Scientist: The target is the CRISPR-associated endoribonuclease Cas2 from Thermus: MAKRLYAVAYDIPDDTRRIKLANLLKSYGERVQLSVFECYLDEKLLEDLRARARRLLDLGQDALRIYPVAGRVEVLGVGPLPSPRELAVV
The starting binder is a nanobody, numbered sequentially rather than by an antibody scheme: QVQLQESGGGLVQAGGSLRLSCAASGSTSDILNTGWYRQAPGKEREFVAGIKIGGKTDYADSVKGRFTISRDNAKNTVYLQMNSLKPEDTAVYYCAVRVDPGYGGGLSDESGYKYWGQGTQVTVSS

In silico complex, binder last:
Amino acid sequence: MAKRLYAVAYDIPDDTRRIKLANLLKSYGERVQLSVFECYLDEKLLEDLRARARRLLDLGQDALRIYPVAGRVEVLGVGPLPSPRELAVV
Amino acid sequence: QVQLQESGGGLVQAGGSLRLSCAASGSTSDILNTGWYRQAPGKEREFVAGIKIGGKTDYADSVKGRFTISRDNAKNTVYLQMNSLKPEDTAVYYCAVRVDPGYGGGLSDESGYKYWGQGTQVTVSS
Repeated sequence: MAKRLYAVAYDIPDDTRRIKLANLLKSYGERVQLSVFECYLDEKLLEDLRARARRLLDLGQDALRIYPVAGRVEVLGVGPLPSPRELAVV
Repeated sequence: QVQLQESGGGLVQAGGSLRLSCAASGSTSDILNTGWYRQAPGKEREFVAGIKIGGKTDYADSVKGRFTISRDNAKNTVYLQMNSLKPEDTAVYYCAVRVDPGYGGGLSDESGYKYWGQGTQVTVSS
């Protein structure tokens, strides 16, 4: 299955649940903003992420949005810090 | 509740290649990250390579360019392709997995790996 870029954004008031959700997302992708990750996922990984996130969230208080990204991401200002290898390639 | 079985170890001459396998069973849907560690006689266990469920990898400097970690999601199996083997690569190789969705440490942080295999011996003769 082909992988596609997703932006995953959340708004979670509880500090413990927020940290756990962010740490989960680190296994799937990279933090690009305080509450936004970019994850390169195929359909199976997306469903897996969705299922795991449901187990962490309080659906009465928390919000999570998953946006498929069609095209290139435009970055103004600073973005995620690249690894040293990625800096050498740019 | 995850069981890991390493295989593919053995005796090989310097310059040779081996492919290690780490087959997972049990609650495999809980696995987030898989790592390979090794321990030579008289040394501390050290990180070799790791892979996140999302595909990102990391390697110890001593194996970069020689070893490749990969994952077959359909088989719940992670592989370590070891090329250009040296006598210094002689060790027991262990695979390990993280299942804790709240753990945020990097792939090389040994404390985050909850389940470990029993190990497979790799011996590289000169």
Where does it sit?

Colleague: All structures and binding effects here are computed, not measured. The nanobody lies against a largely helical surface, including the target's N23, L24, S27, Y28, L45 and R52. CDR1 reaches target R52 and S27, CDR2 gathers around S27 and Y28, and CDR3 meets N23 and L24. Each mutant is compared with the template, meaning the best design so far.

Scientist: Is G54A, in CDR2, predicted to bind more tightly or more loosely than the starting design?

Colleague: More tightly, so it becomes the template. Glycine makes backbone hydrogen bonds with target K3 and S27. Alanine keeps the K3 bond, loses the S27 bond and rests against target Y28. Elsewhere, binder D100 gains salt bridges to target R52 and R55, while CDR1 gives up some contacts. The added methyl probably suits the aromatic surface, though the new charge pairs may also contribute.

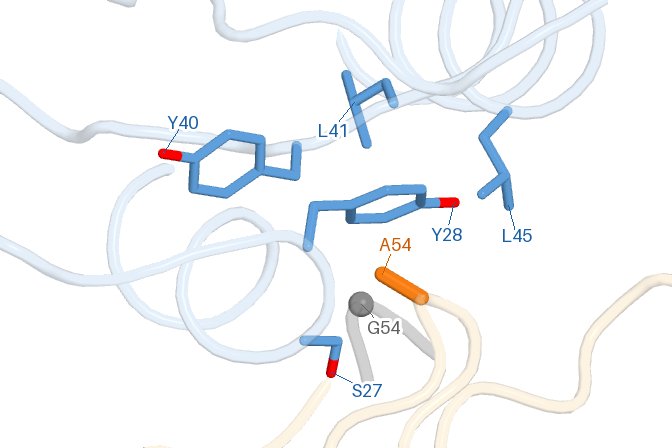
G54A near target S27, Y28 and L45, with the old side chain gray, the new one orange and target residues blue. Each close-up shows one of several predicted models, with close polar atoms joined by dashes; a bond that most other predictions lack is treated as absent in the text.

Scientist: Does L32P, in CDR1, outperform the template in predicted binding?

Colleague: No, it underperforms badly. Leucine lies against target L24, Y28 and R52, whereas proline holds no lasting contact. The pose shifts, binder D100 loses its salt bridge to R52, and binder D30 approaches the like-charged target D48. Proline probably both removes a hydrophobic anchor and constrains the loop.

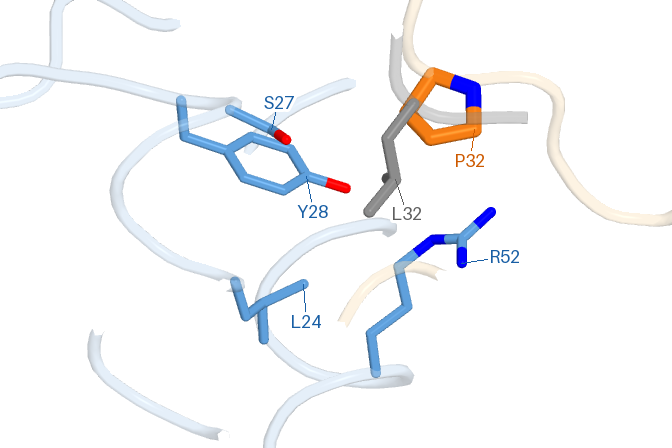
L32P beside target L24, S27, Y28 and R52.

Scientist: Back in CDR2, does A54R raise, lower or preserve predicted binding?

Colleague: It lowers it sharply. Alanine bonds to target K3 through its backbone and touches Y28. With arginine, no reliable pose emerges, so its contacts are unknown. A long, charged side chain may not fit where a methyl does.

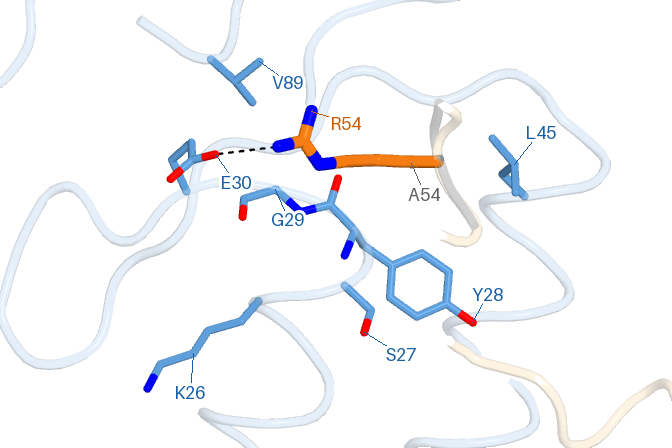
A54R with target residues including K26, S27, Y28 and E30.

Scientist: Is K52A, also in CDR2, expected to be a tighter or a looser binder?

Colleague: Tighter, and it joins G54A in the template. Lysine hydrogen-bonds to the backbone of target K26 and leans on S27; alanine keeps only the S27 contact. The pose shifts, with binder I53 reaching target L45, A54 making a backbone bond with S27, and R98 bonding to the backbone of target N23. Removing the long side chain seems to let the loop seat better.

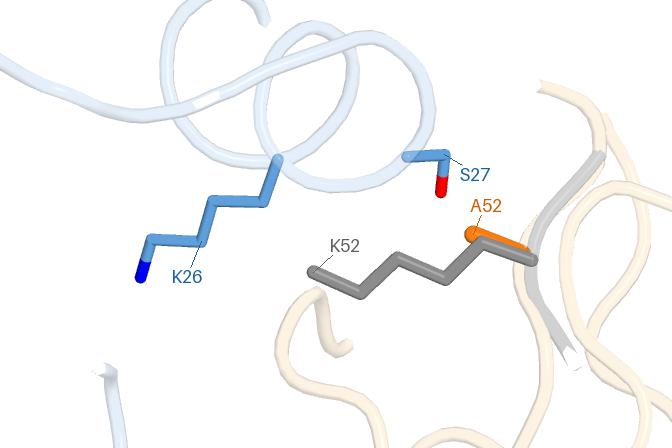
K52A next to target K26 and S27.

Scientist: Does the neighboring substitution I53F beat the template in the predictions?

Colleague: No, it falls far behind. Isoleucine nestles against target S27, Y28 and L45, but the phenylalanine mutant cannot be placed with confidence. The ring may be too bulky, although no dependable contacts are available to show it.

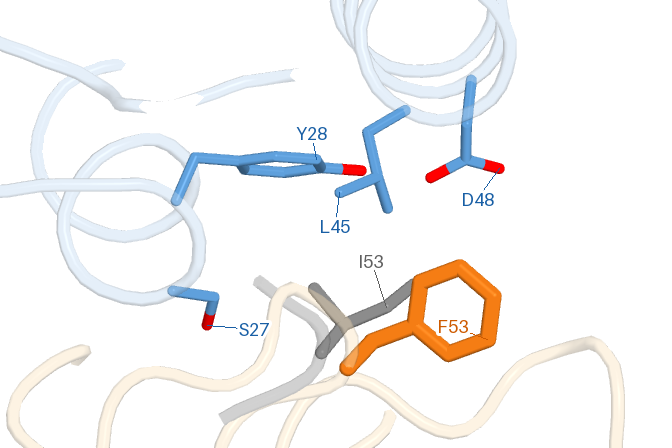
I53F near target S27, Y28, L45 and D48.

Scientist: What does D100M, in CDR3, do to computed binding?

Colleague: It lowers it greatly. Aspartate lies against target R52 and forms salt bridges with R52 and R55. Methionine touches R52 and target L56 but has no charge to pair with the arginines. Nonpolar contact appears to be a poor replacement at this basic patch.

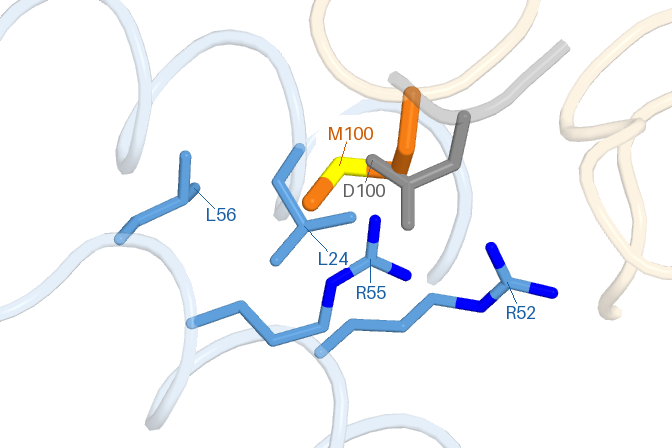
D100M among target L24, R52, R55 and L56.

Scientist: Is I53V modelled as tighter or looser?

Colleague: Neither; its predicted affinity about matches the template, which keeps isoleucine. Valine still meets target S27 and Y28 but no longer reaches L45. That contact seems dispensable with a side chain that stays nonpolar and branched at the beta carbon.

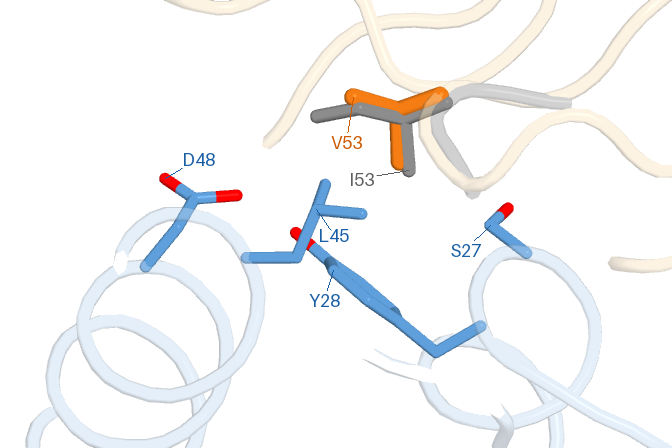
I53V beside target S27, Y28, L45 and D48.

Scientist: Is I53T expected to outperform the template?

Colleague: No, it underperforms. Like valine, threonine keeps target S27 and Y28 and lets go of L45. Since the two have nearly the same shape, the likely cost is a hydroxyl where the surface prefers a methyl.

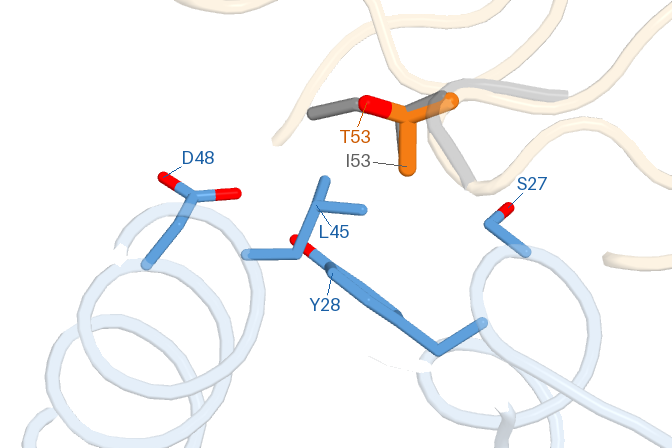
I53T with target S27, Y28, L45 and D48.

Scientist: Further along CDR2, does D58Y raise, lower or preserve predicted binding?

Colleague: It lowers it. Neither residue touches the target steadily in this comparison. Binder Y103 and L107 pick up contacts with target K20 and K26, respectively, while binder R98 loses its hydrogen bonds to N23 and S27. These indirect changes leave the cause unclear.

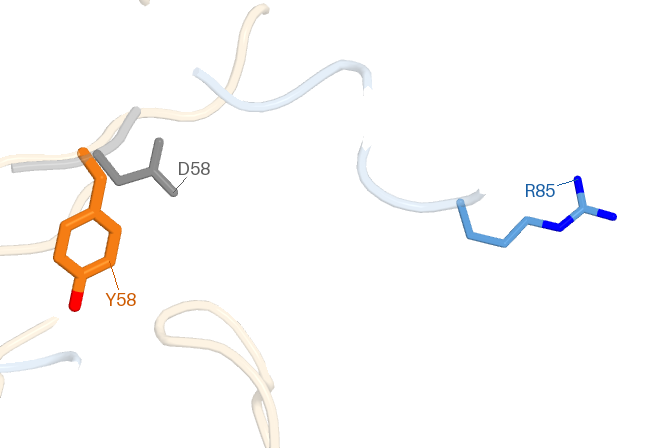
D58Y near target R85.

Scientist: And I53L: tighter or looser in the predictions?

Colleague: Looser. Leucine keeps target Y28 and L45 and trades packing against S27 for a backbone hydrogen bond to it, while binder L32 loses touch with Y28. Leucine is as large as isoleucine but branches further out, so shape probably matters as well as hydrophobicity.

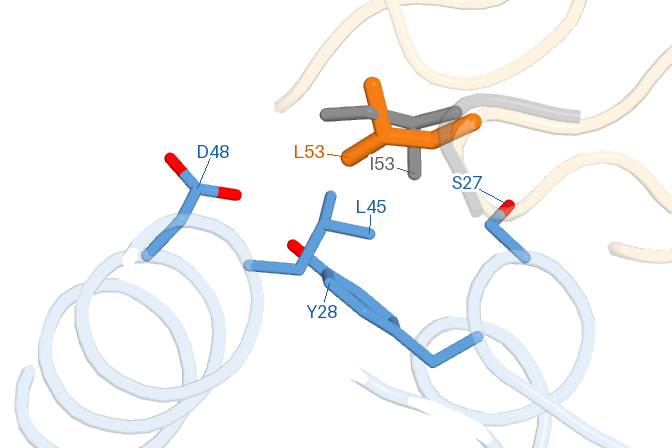
I53L against target S27, Y28, L45 and D48.

Scientist: Does N33D, in CDR1, outdo the template in computed binding?

Colleague: Yes, and it is carried forward with G54A and K52A. Asparagine and aspartate both hydrogen-bond to target S27, and binder R98 loses its bonds to N23 and S27. A carboxylate may be the better acceptor for the serine hydroxyl, but the contacts alone do not explain the gain.

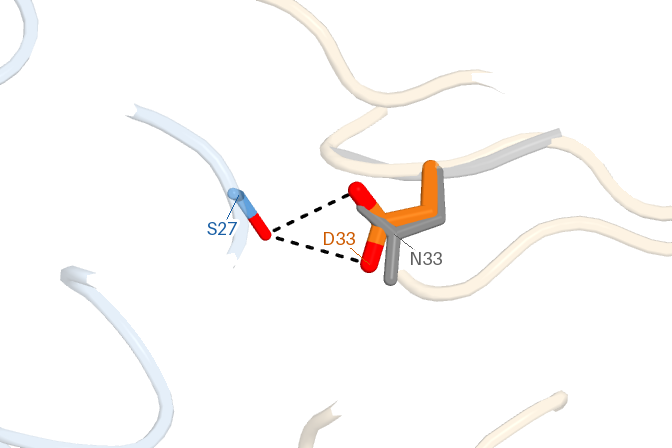
N33D next to target S27.

Scientist: How does R98Y, in CDR3, affect predicted binding?

Colleague: It lowers it. Arginine has no stable target contact in this template, and tyrosine only grazes target N23, L24 and S27. Binder G104 gains a backbone hydrogen bond to N23, so the visible changes do not account for the decline.

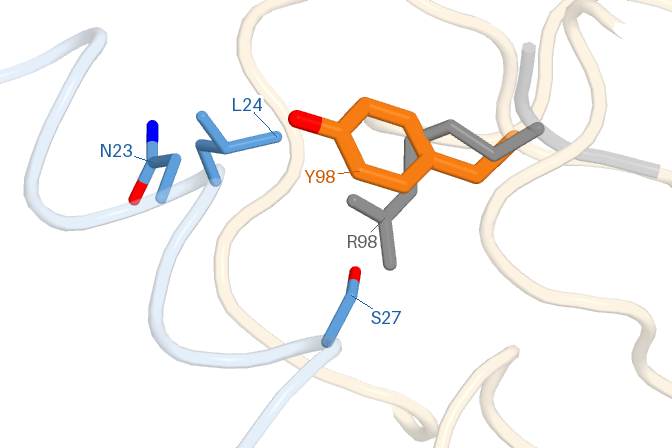
R98Y near target N23, L24 and S27.

Scientist: With D33 now in the template, is I53F expected to be tighter or looser?

Colleague: Much looser. This time there is a pose to read: phenylalanine keeps isoleucine's contacts with target S27, Y28 and L45, touches D48 and adds a backbone bond with S27. However, binder L32 loses Y28, as it does with I53L. The ring may reach more surface at the expense of the neighboring fit.

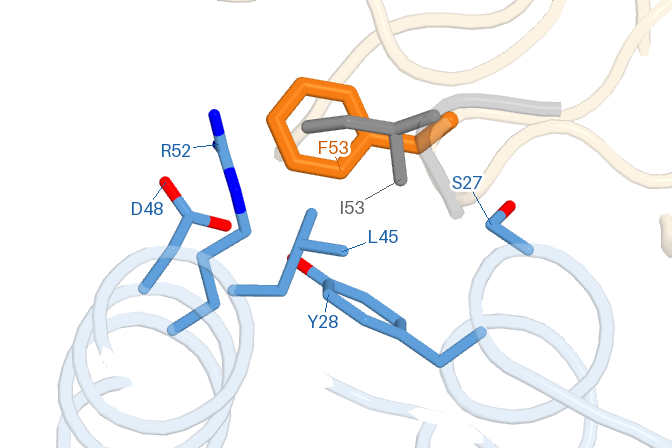
I53F in the D33 template, with target S27, Y28, L45, D48 and R52.

Scientist: Does L32I, in CDR1, surpass the template in predicted binding?

Colleague: No, it does far worse. Leucine spans target L24, Y28 and R52, but isoleucine retains only R52. A new backbone bond from binder G104 to target N23 does not compensate. Together with proline, this suggests that the position depends on leucine's reach toward L24 and Y28.

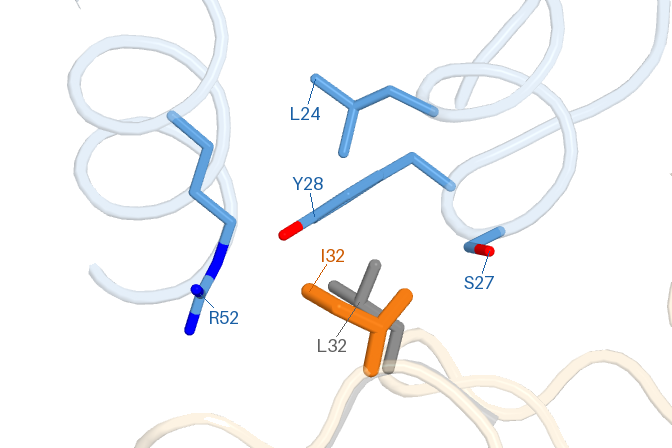
L32I beside target L24, S27, Y28 and R52.

Scientist: Is G104Q, in CDR3, computed to raise, lower or preserve binding?

Colleague: To lower it, by a wide margin. Both residues merely brush target N23, and binder Y103 gains a backbone bond to it, so the contacts offer no explanation. Glycine may permit a loop conformation that glutamine disfavors.

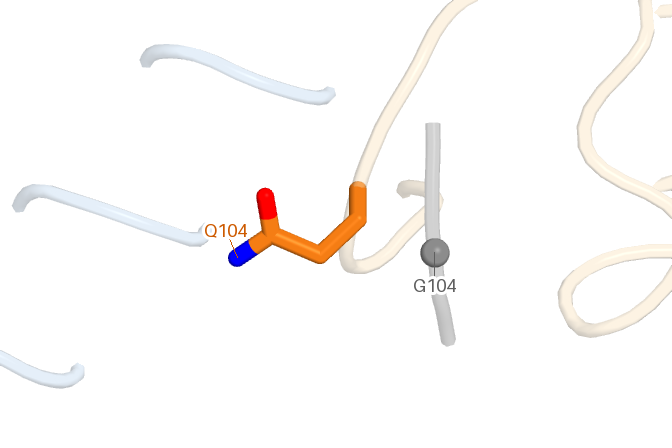
G104Q, with the old binder laid onto the new pose and no target residue close enough to be drawn.

Scientist: Returning to CDR2, is I53A a tighter or a looser binder in the model?

Colleague: Far looser. Alanine still touches target S27 and Y28 and adds a backbone bond with S27, but loses L45. Valine loses L45 without an evident penalty, so the likelier problem is that a lone methyl fills too little space against Y28.

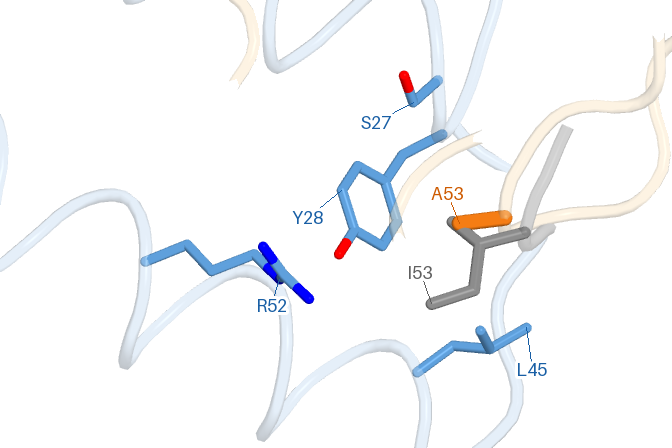
I53A near target S27, Y28, L45 and R52.

Scientist: Does S29Q, in CDR1, outperform the template in predicted binding?

Colleague: No, they perform about alike, and serine stays. Both residues hydrogen-bond to target R52 through the backbone, which probably explains why the side chain makes little difference.

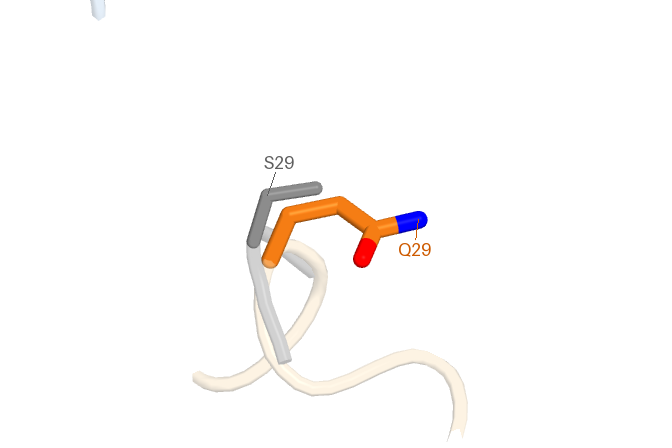
S29Q, with no target residue close enough to be drawn.

Scientist: Which design is best overall?

Colleague: The one carrying N33D, K52A and G54A. It has a confidently modelled interface and is predicted to bind far better than the start: QVQLQESGGGLVQAGGSLRLSCAASGSTSDILDTGWYRQAPGKEREFVAGIAIAGKTDYADSVKGRFTISRDNAKNTVYLQMNSLKPEDTAVYYCAVRVDPGYGGGLSDESGYKYWGQGTQVTVSS

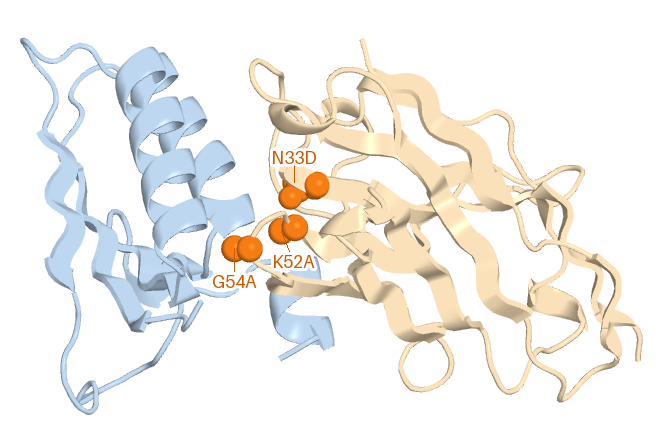
The final complex, with the target pale blue, the binder pale orange and the side chains that differ from the start as orange spheres.

Scientist: So what does this target want from a binder?

Colleague: The predictions favor a close nonpolar fit around target Y28, flanked by polar contacts. On the binder, that means leucine at 32, reaching target L24, Y28 and R52, and isoleucine or valine at 53. Alanine is favored on either side, at 52 and 54. Aspartate suits 33, where it bonds to target S27, and 100, where it pairs with target R52 and R55. Position 29 works through its backbone and accepts serine or glutamine.

At the edges of the final model, binder K56 pairs with target E30, and binder D58 pairs with target R85, which F47, Y59 and S108 also contact. No mutant isolates the value of those contacts.

The predictions argue against proline or isoleucine at 32, arginine at 54, and a nonpolar replacement for the charge at 100. At 53, they disfavor a ring, a hydroxyl, a lone methyl and even leucine. They also favor keeping D58, R98 and G104, although the reasons are less clear.